Mutating a minibinder against a FlgN family protein from Kyrpidia

The surface that this binder covered on its target, a FlgN family protein from Kyrpidia, was a long, mostly helical face with hydrophobic side chains set among polar and charged ones. The structures were computed, and every statement about binding rests on calculation rather than experiment.

Target sequence: MSLDKEGLLAVLHTQQGLLKRMSDLGEDILRAAGEEDAVQRVMTLSDTRKEVFEQLREVMSPEDLRLAALLDHPDPEIRDAAGQVKDQFEAVMEQDRRLQQTFVNLLGKVGDTLLGLQQSLKVEKTYRQGGGTPDGVFFDRRR

Starting binder, 63 residues: MKYYKEVYELLKENLGDEYTEEELKEIAEEIAEDLIKDEDYLLDSIEFGYSKGVIKFFKEYLN

Co-folded model of the target and the binder:
């Protein structure tokens, strides 16, 4: 069933809203990546952003290039709204490239955890042999 | 289980005289599971951007 003009604009405005949520969440992820316990917070934000993306996919059909047709639509109001969706999607794609680098950097930090564990265990062993009792420094990180 | 052996050996070498074998295995498993979970999530998130998700969908959506 074909949508009339108001139906098409409603869909395009929904897409714009979802893309804005994705963009806002993406910036939150980039900001959180510099914080203590960054991986946990990034995972939470990224789960939310993926859910918004799935909502966006439900509103956009990849089998029928409706955005391409709407960009050439005879009505200028529809063309303008479709153009805004296109520009927002391109911005989200560029943001995704920045997020890729962020995830790669965080992946390196996961690998570095074994070095941190090794160092913490060496410090703890030294205190025990010197008569001190180290606090449970590393193990509290994950509880 | 990835990481488990390396973590267990580090724990045993440094804390083996203070914890039971069962305690060392349990701690090593928890640490290794957390590392695997974080690693898998980050790898999936990287793949999501290029091959499963946003960039792939956009290319299909626009031609």
């Amino acid at each position: 069933m074909s949508l009339d003009k108001e139906g098409l604009l409603a869909v395009l405005h929904t897409q714009q809203g979802l893309l804005k949520r994705m963009s806002d969440l993406g910036e939150d992820i980039l900001r959180a990546a510099g914080e203590e316990d960054a991986v946990q917070r990034v995972m939470t934000l990224s789960d939310t952003r993926k859910e918004v993306f799935e909502q966006l996919r439900e509103v956009m059909s990849p089998e029928d290039l409706r955005l391409a047709a709407l960009l050439d639509h005879p009505d200028p109001e529809i063309r303008d709204a479709a153009g805004q969706v296109k520009d927002q999607f391109e911005a989200v794609m560029e943001q995704d490239r920045r997020l890729q680098q962020t995830f790669v950097n965080l992946l390196g930090k996961v690998g570095d955890t074994l070095l941190g564990l090794q160092q913490s265990l060496k410090v703890e062993k030294t205190y025990r042999q010197g008569g001190g009792t180290p606090d449970g420094v590393f193990f509290d990180r994950r509880r | 289980m990835k990481y488990y052996k390396e973590v267990y050996e580090l724990l045993k070498e440094n804390l083996g005289d203070e914890y039971t074998e069962e305690e060392l295995k349990e701690i090593a498993e928890e640490i290794a599971e957390d590392l695997i979970k974080d690693e898998d999530y980050l790898l999936d998130s990287i793949e999501f951007g290029y091959s499963k998700g946003v960039i792939k969908f956009f290319k299909e959506y626009l031609n």

Each candidate was built on, and compared with, the best design so far, which I call the baseline. Mutated residues always belong to the binder, and the residues they touch to the target.

The first candidate put tyrosine in place of Asp38, which touched the target's Val39 from the binder's second helix. For predicted binding, the mutation was neutral. The ring also reached Met43, apparently to little benefit, and the baseline stayed.

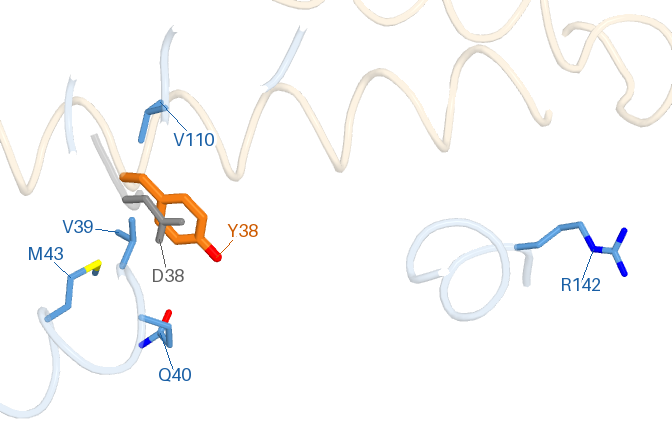
Tyrosine in place of Asp38 near target Val39 and Met43, with the old side chain gray, the new one orange and the target's residues blue. Only one of the repeated predictions is pictured each time, with dashes for its possible hydrogen bonds; only those that persist from model to model count as bonds in the text.

Next came aspartate in place of Glu39, which lay against the target's Leu107. The outcome was no real change in predicted binding. The shorter acid kept Leu107 and added Val110, but a carboxylate probably gains little from hydrophobic neighbors.

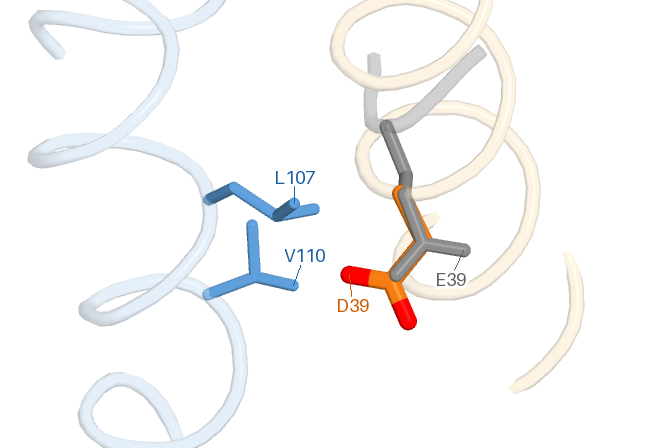
Aspartate in place of Glu39, with target Leu107 and Val110.

One candidate combined phenylalanine in place of Tyr41 with glutamine in place of Leu42. The tyrosine had hydrogen-bonded to the target's Met43, Ser46 and Asp47, while the leucine nestled against Phe103, Leu106 and Leu107. Carrying both, the binder was predicted to be far weaker, and it could not be placed reliably on the target. Removing the hydroxyl or burying a polar amide could each have been responsible.

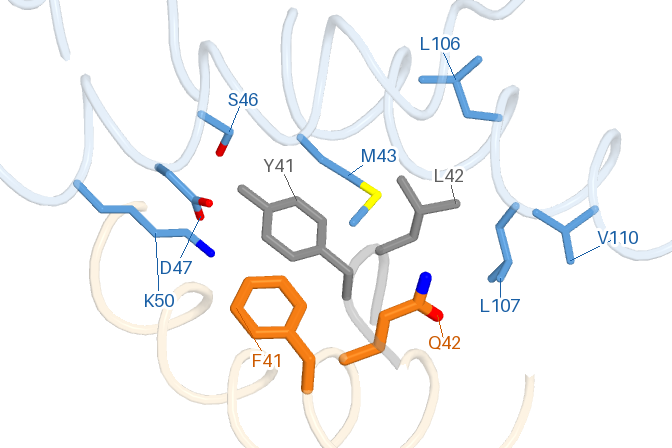
Phenylalanine in place of Tyr41 and glutamine in place of Leu42, laid onto the earlier pose near target Ser46, Asp47, Leu106 and Leu107.

In the first helix, methionine went in place of Leu15, a neighbor of the target's Leu121. Judged against the baseline, it left modelled binding essentially unchanged. Methionine met the same leucine, so either hydrophobic side chain seemed to serve.

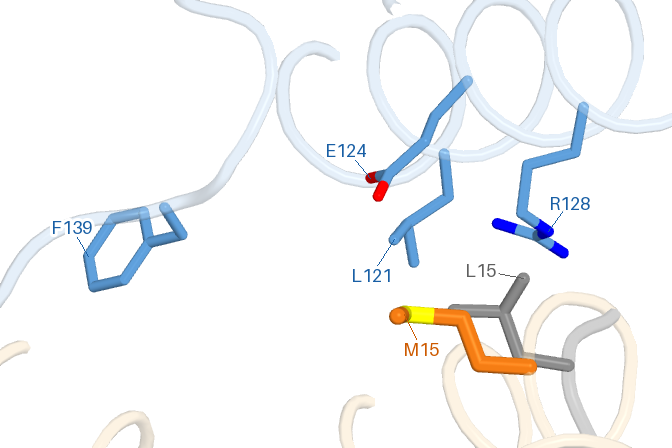
Methionine in place of Leu15, with target Leu121 and Phe139.

Alanine in place of Glu60 altered a third-helix residue with no consistent target contact. It was predicted to preserve affinity. The alanine only grazed the target's Arg66, as might be expected of a peripheral position.

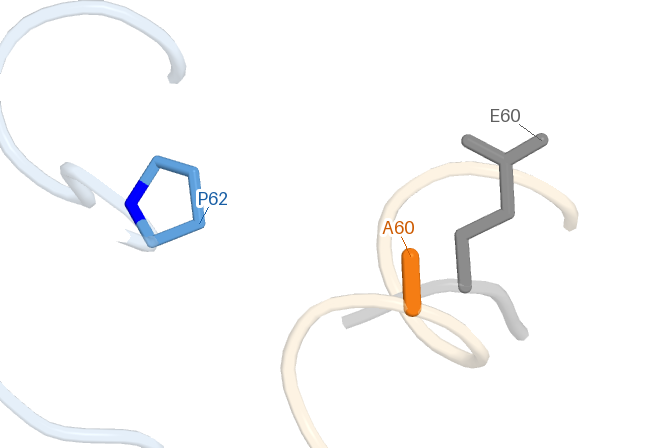
Alanine in place of Glu60, with target Pro62.

Methionine in place of Ile46 was paired with glutamate in place of Phe58. The isoleucine sat on the target's Phe103 and Val104, with a backbone hydrogen bond to Gln100, and the phenylalanine on Phe89, Glu90 and Met93. In this variant the computed association was much weaker, and no trustworthy arrangement emerged. A charge on a hydrophobic patch, beside the target's own Glu90, was a plausible cause, though neither mutation was tested alone.

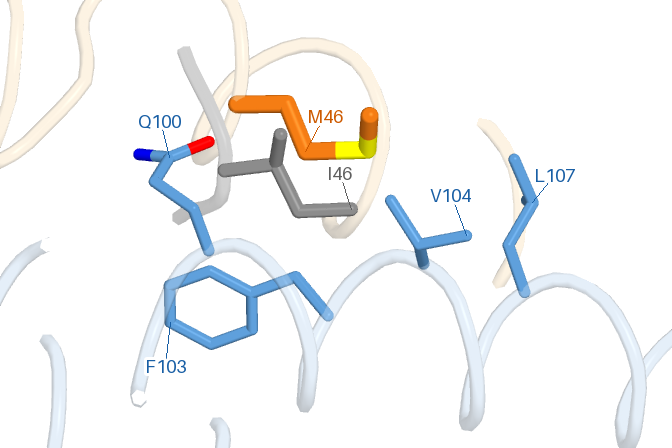
Methionine in place of Ile46, with target Gln100, Phe103 and Val104.

Another candidate had lysine in place of the hydrogen-bonding Tyr41 and tryptophan in place of Phe58, on the target's Phe89 patch. As far as predicted binding went, the pair was neutral. Lysine kept only Met43, while tryptophan retained the old contacts and extended to Leu67 and Lys86. The larger ring may have offset the lost hydrogen bonds, or both mutations may have mattered little.

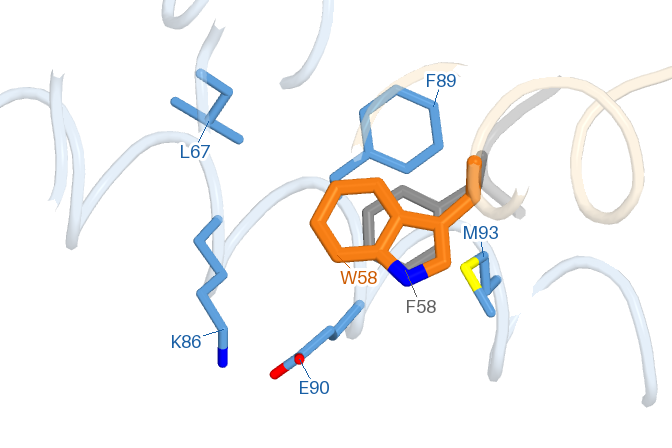
Tryptophan in place of Phe58, with target Leu67, Lys86, Phe89 and Met93.

Leucine in place of Glu6, which rested on the target's Leu114, came with tyrosine in place of Asp34, which brushed Arg142. The outcome was a loss of predicted binding. The leucine hardly reached Leu114 and the tyrosine found no lasting partner. Removing two acids near the target's basic tail may have cost some attraction, but the contacts did not settle the cause.

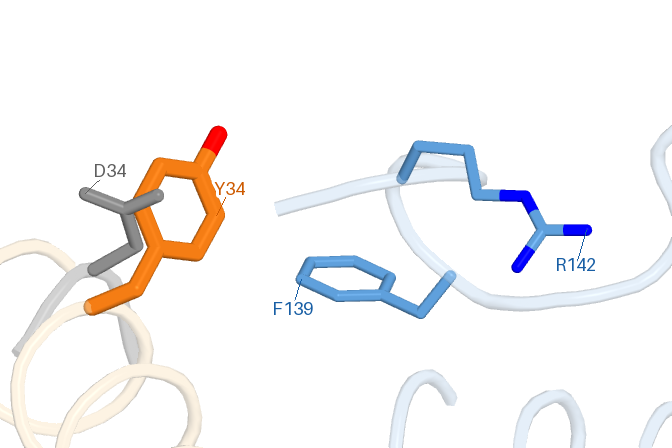
Tyrosine in place of Asp34, with target Phe139 and Arg142.

Then came isoleucine in place of Leu10, which touched the target's Gln118, and methionine in place of Leu35, which touched Thr113. Carrying these, the binder was predicted to be stronger, and it became the baseline. Ile10 added Leu114 and Leu117, while Met35 added Val110 and Leu114. Together they seemed to cover this hydrophobic stripe of target helix more fully, although the credit could not be divided.

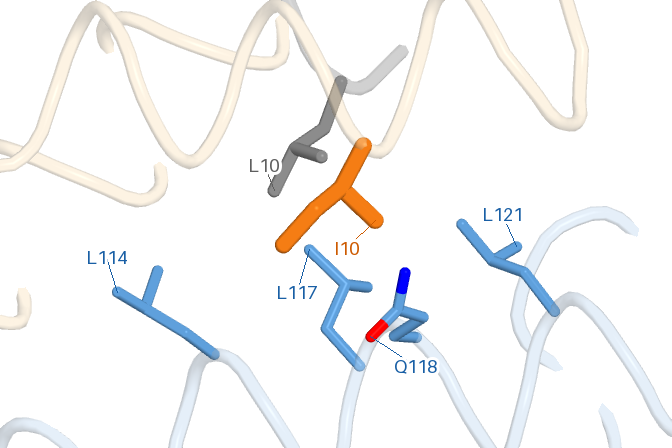
Isoleucine in place of Leu10, with target Leu114, Leu117 and Gln118.

Phenylalanine then went in place of the new Ile10, which lay across the target's Leu114, Leu117 and Gln118. Judged against the baseline, it diminished modelled binding. The ring lost Leu114, as did the binder's Glu6 and Met35, suggesting that its bulk disturbed the packing around that leucine.

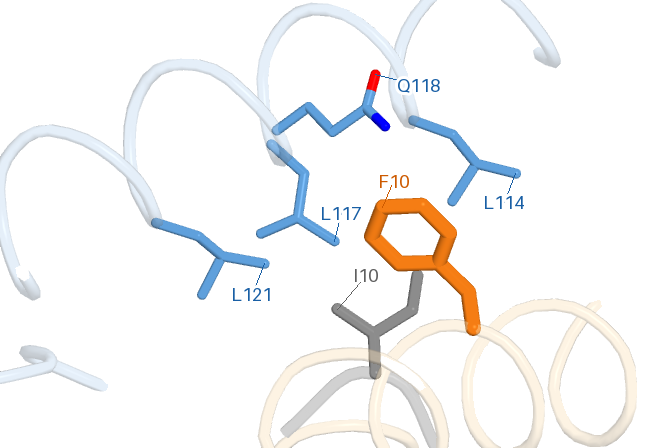
Phenylalanine in place of Ile10, with target Leu114, Leu117 and Gln118.

Tyrosine in place of Phe57 changed a third-helix ring that leaned on the target's Phe53, Arg57 and Met60. It was predicted to leave affinity about the same. Those contacts persisted, and the added hydroxyl seemed to find room but no partner.

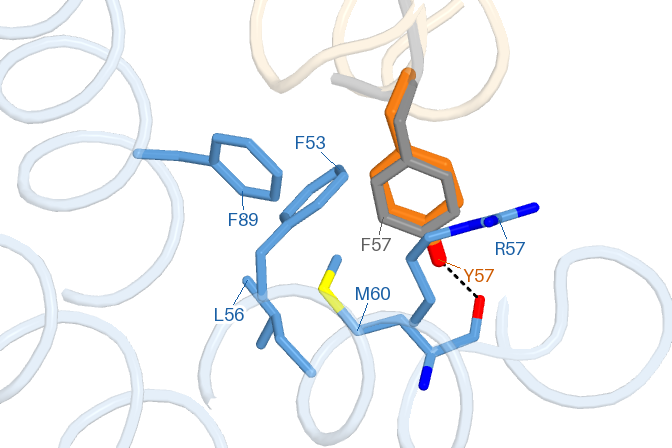
Tyrosine in place of Phe57, with target Phe53, Arg57 and Met60.

Another pair was phenylalanine in place of Gly49 and phenylalanine in place of Leu62. The glycine had only skimmed the target's Asp96 and Gln100, and the loop leucine Leu67 and Ala68. In this variant the computed association was stronger, making it the new baseline. Phe49 lay against Asp96, Leu99, Gln100 and Phe103, and Phe62 against Leu67, Ala68 and Lys86. Either ring, or both, probably filled unused space, outweighing the loss of a few polar contacts elsewhere.

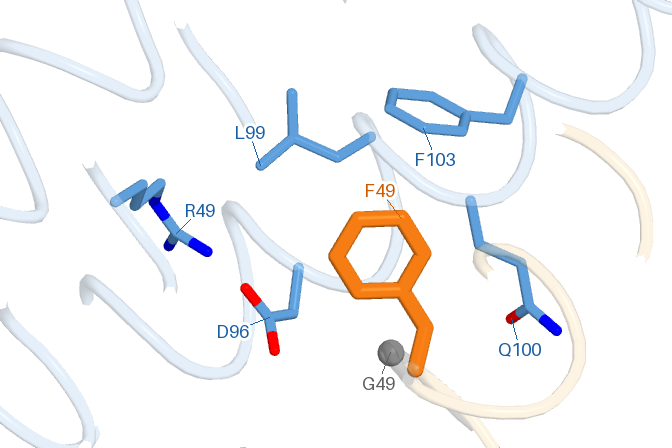
Phenylalanine in place of Gly49, with target Asp96, Leu99, Gln100 and Phe103.

Phenylalanine in place of Tyr41 returned, now with isoleucine in place of Val54. The tyrosine was hydrogen-bonded to the target's Met43 and Asp47, and the valine sat among Phe53, Phe89, Val92, Met93 and Asp96. For predicted binding, the combination was detrimental. Phe41 touched Val42, Met43 and Ser46 without hydrogen bonds, and Ile54 gained Met22 but lost Met93. The missing hydroxyl or a crowded pocket could have explained it.

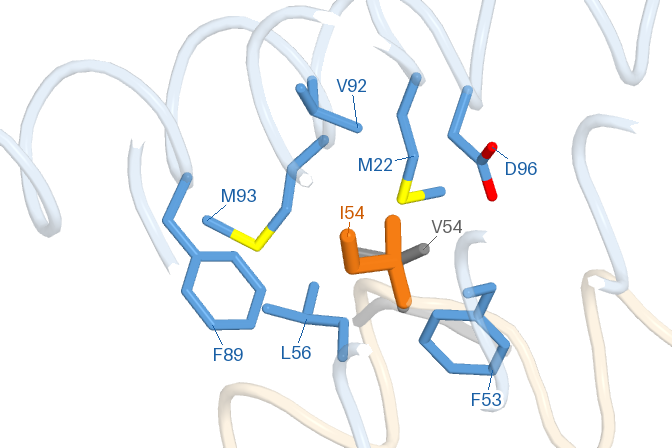
Isoleucine in place of Val54, with target Met22, Phe53, Phe89 and Met93.

Leucine in place of Ile46 reshaped the side chain on the target's Phe103 and Val104. The outcome was no appreciable change in predicted binding. Leucine held both and added Gln100, so the site appeared to accept either branching pattern.

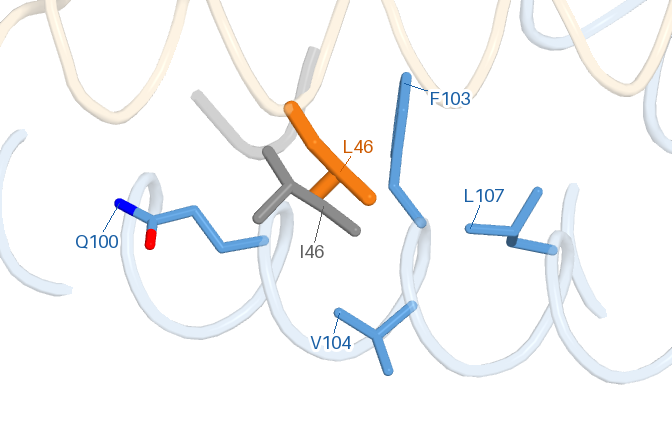
Leucine in place of Ile46, with target Gln100, Phe103 and Val104.

Tyrosine in place of Asp38, beside the target's Val39, was combined with lysine in place of Tyr41, which bonded to Met43 and Asp47. Carrying both, the binder was predicted to be weaker. Tyr38 reached Val39, Met43 and Val110, while Lys41 merely touched Met43. Since Tyr38 alone had been neutral, losing Tyr41 was the likelier cause, although the baseline had changed since that test.

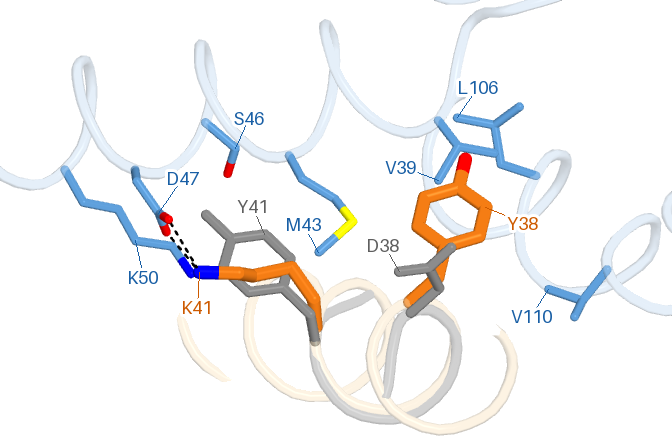
Tyrosine in place of Asp38 and lysine in place of Tyr41, with target Val39, Met43, Asp47 and Val110.

Serine went in place of Tyr50, which by now only brushed the target's Gln100. Judged against the baseline, it improved modelled binding and was kept. Serine was just as marginal at Gln100, so its own contacts did not explain the gain. The binder's Tyr41 regained contact with the target's Ser46 and a hydrogen bond to the Asp47 backbone, perhaps because the helix settled differently.

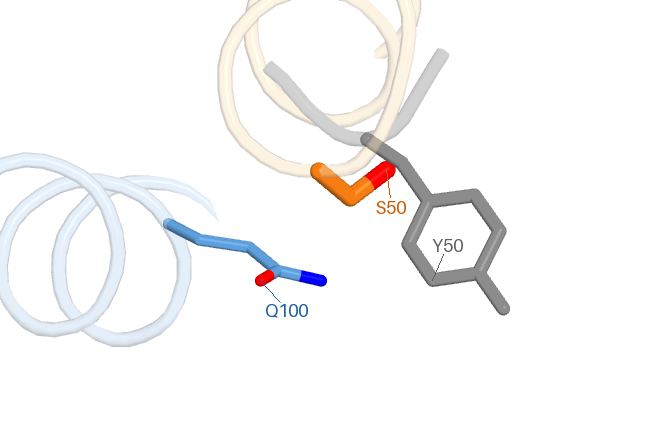
Serine in place of Tyr50, with target Gln100.

That candidate was the best overall, carrying Ile10, Met35, Phe49, Ser50 and Phe62. Its interface was modelled with confidence, and it was predicted to bind far better than the starting design.

Final binder: MKYYKEVYEILKENLGDEYTEEELKEIAEEIAEDMIKDEDYLLDSIEFFSSKGVIKFFKEYFN

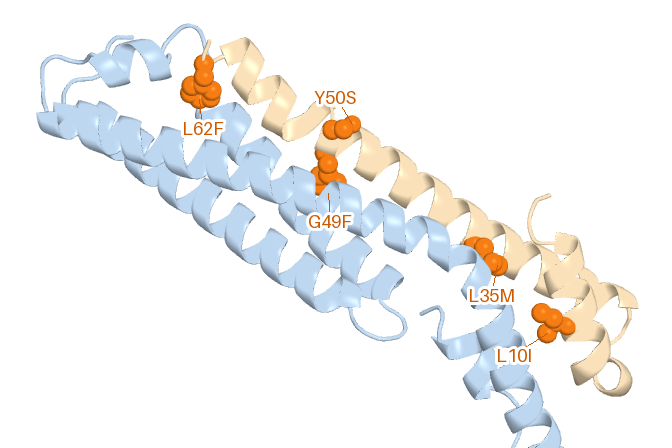
The final complex, with the target pale blue, the binder pale orange and the side chains that differ from the start as orange spheres.

For this target, the predictions favored hydrophobic coverage along the whole face, matched to the space available. The binder's Ile10 and Met35 suited the stripe around the target's Leu114. In the middle, the favored set was Leu42, isoleucine or leucine at 46, and Phe49 around the target's Phe103, with a small serine at binder position 50. Further along, the binder's Val54 and aromatic rings at 57, 58 and 62 covered the target's Phe53, Phe89, Met93 and Leu67. The binder's Tyr41 supplied hydrogen bonds around the target's Ser46 and Asp47, and no candidate that replaced it came out ahead.

The predictions argued against phenylalanine at binder position 10. Less certainly, because these mutations came in pairs, they also argued against glutamine at 42, glutamate at 58, and replacing Glu6 and Asp34 together with hydrophobic residues.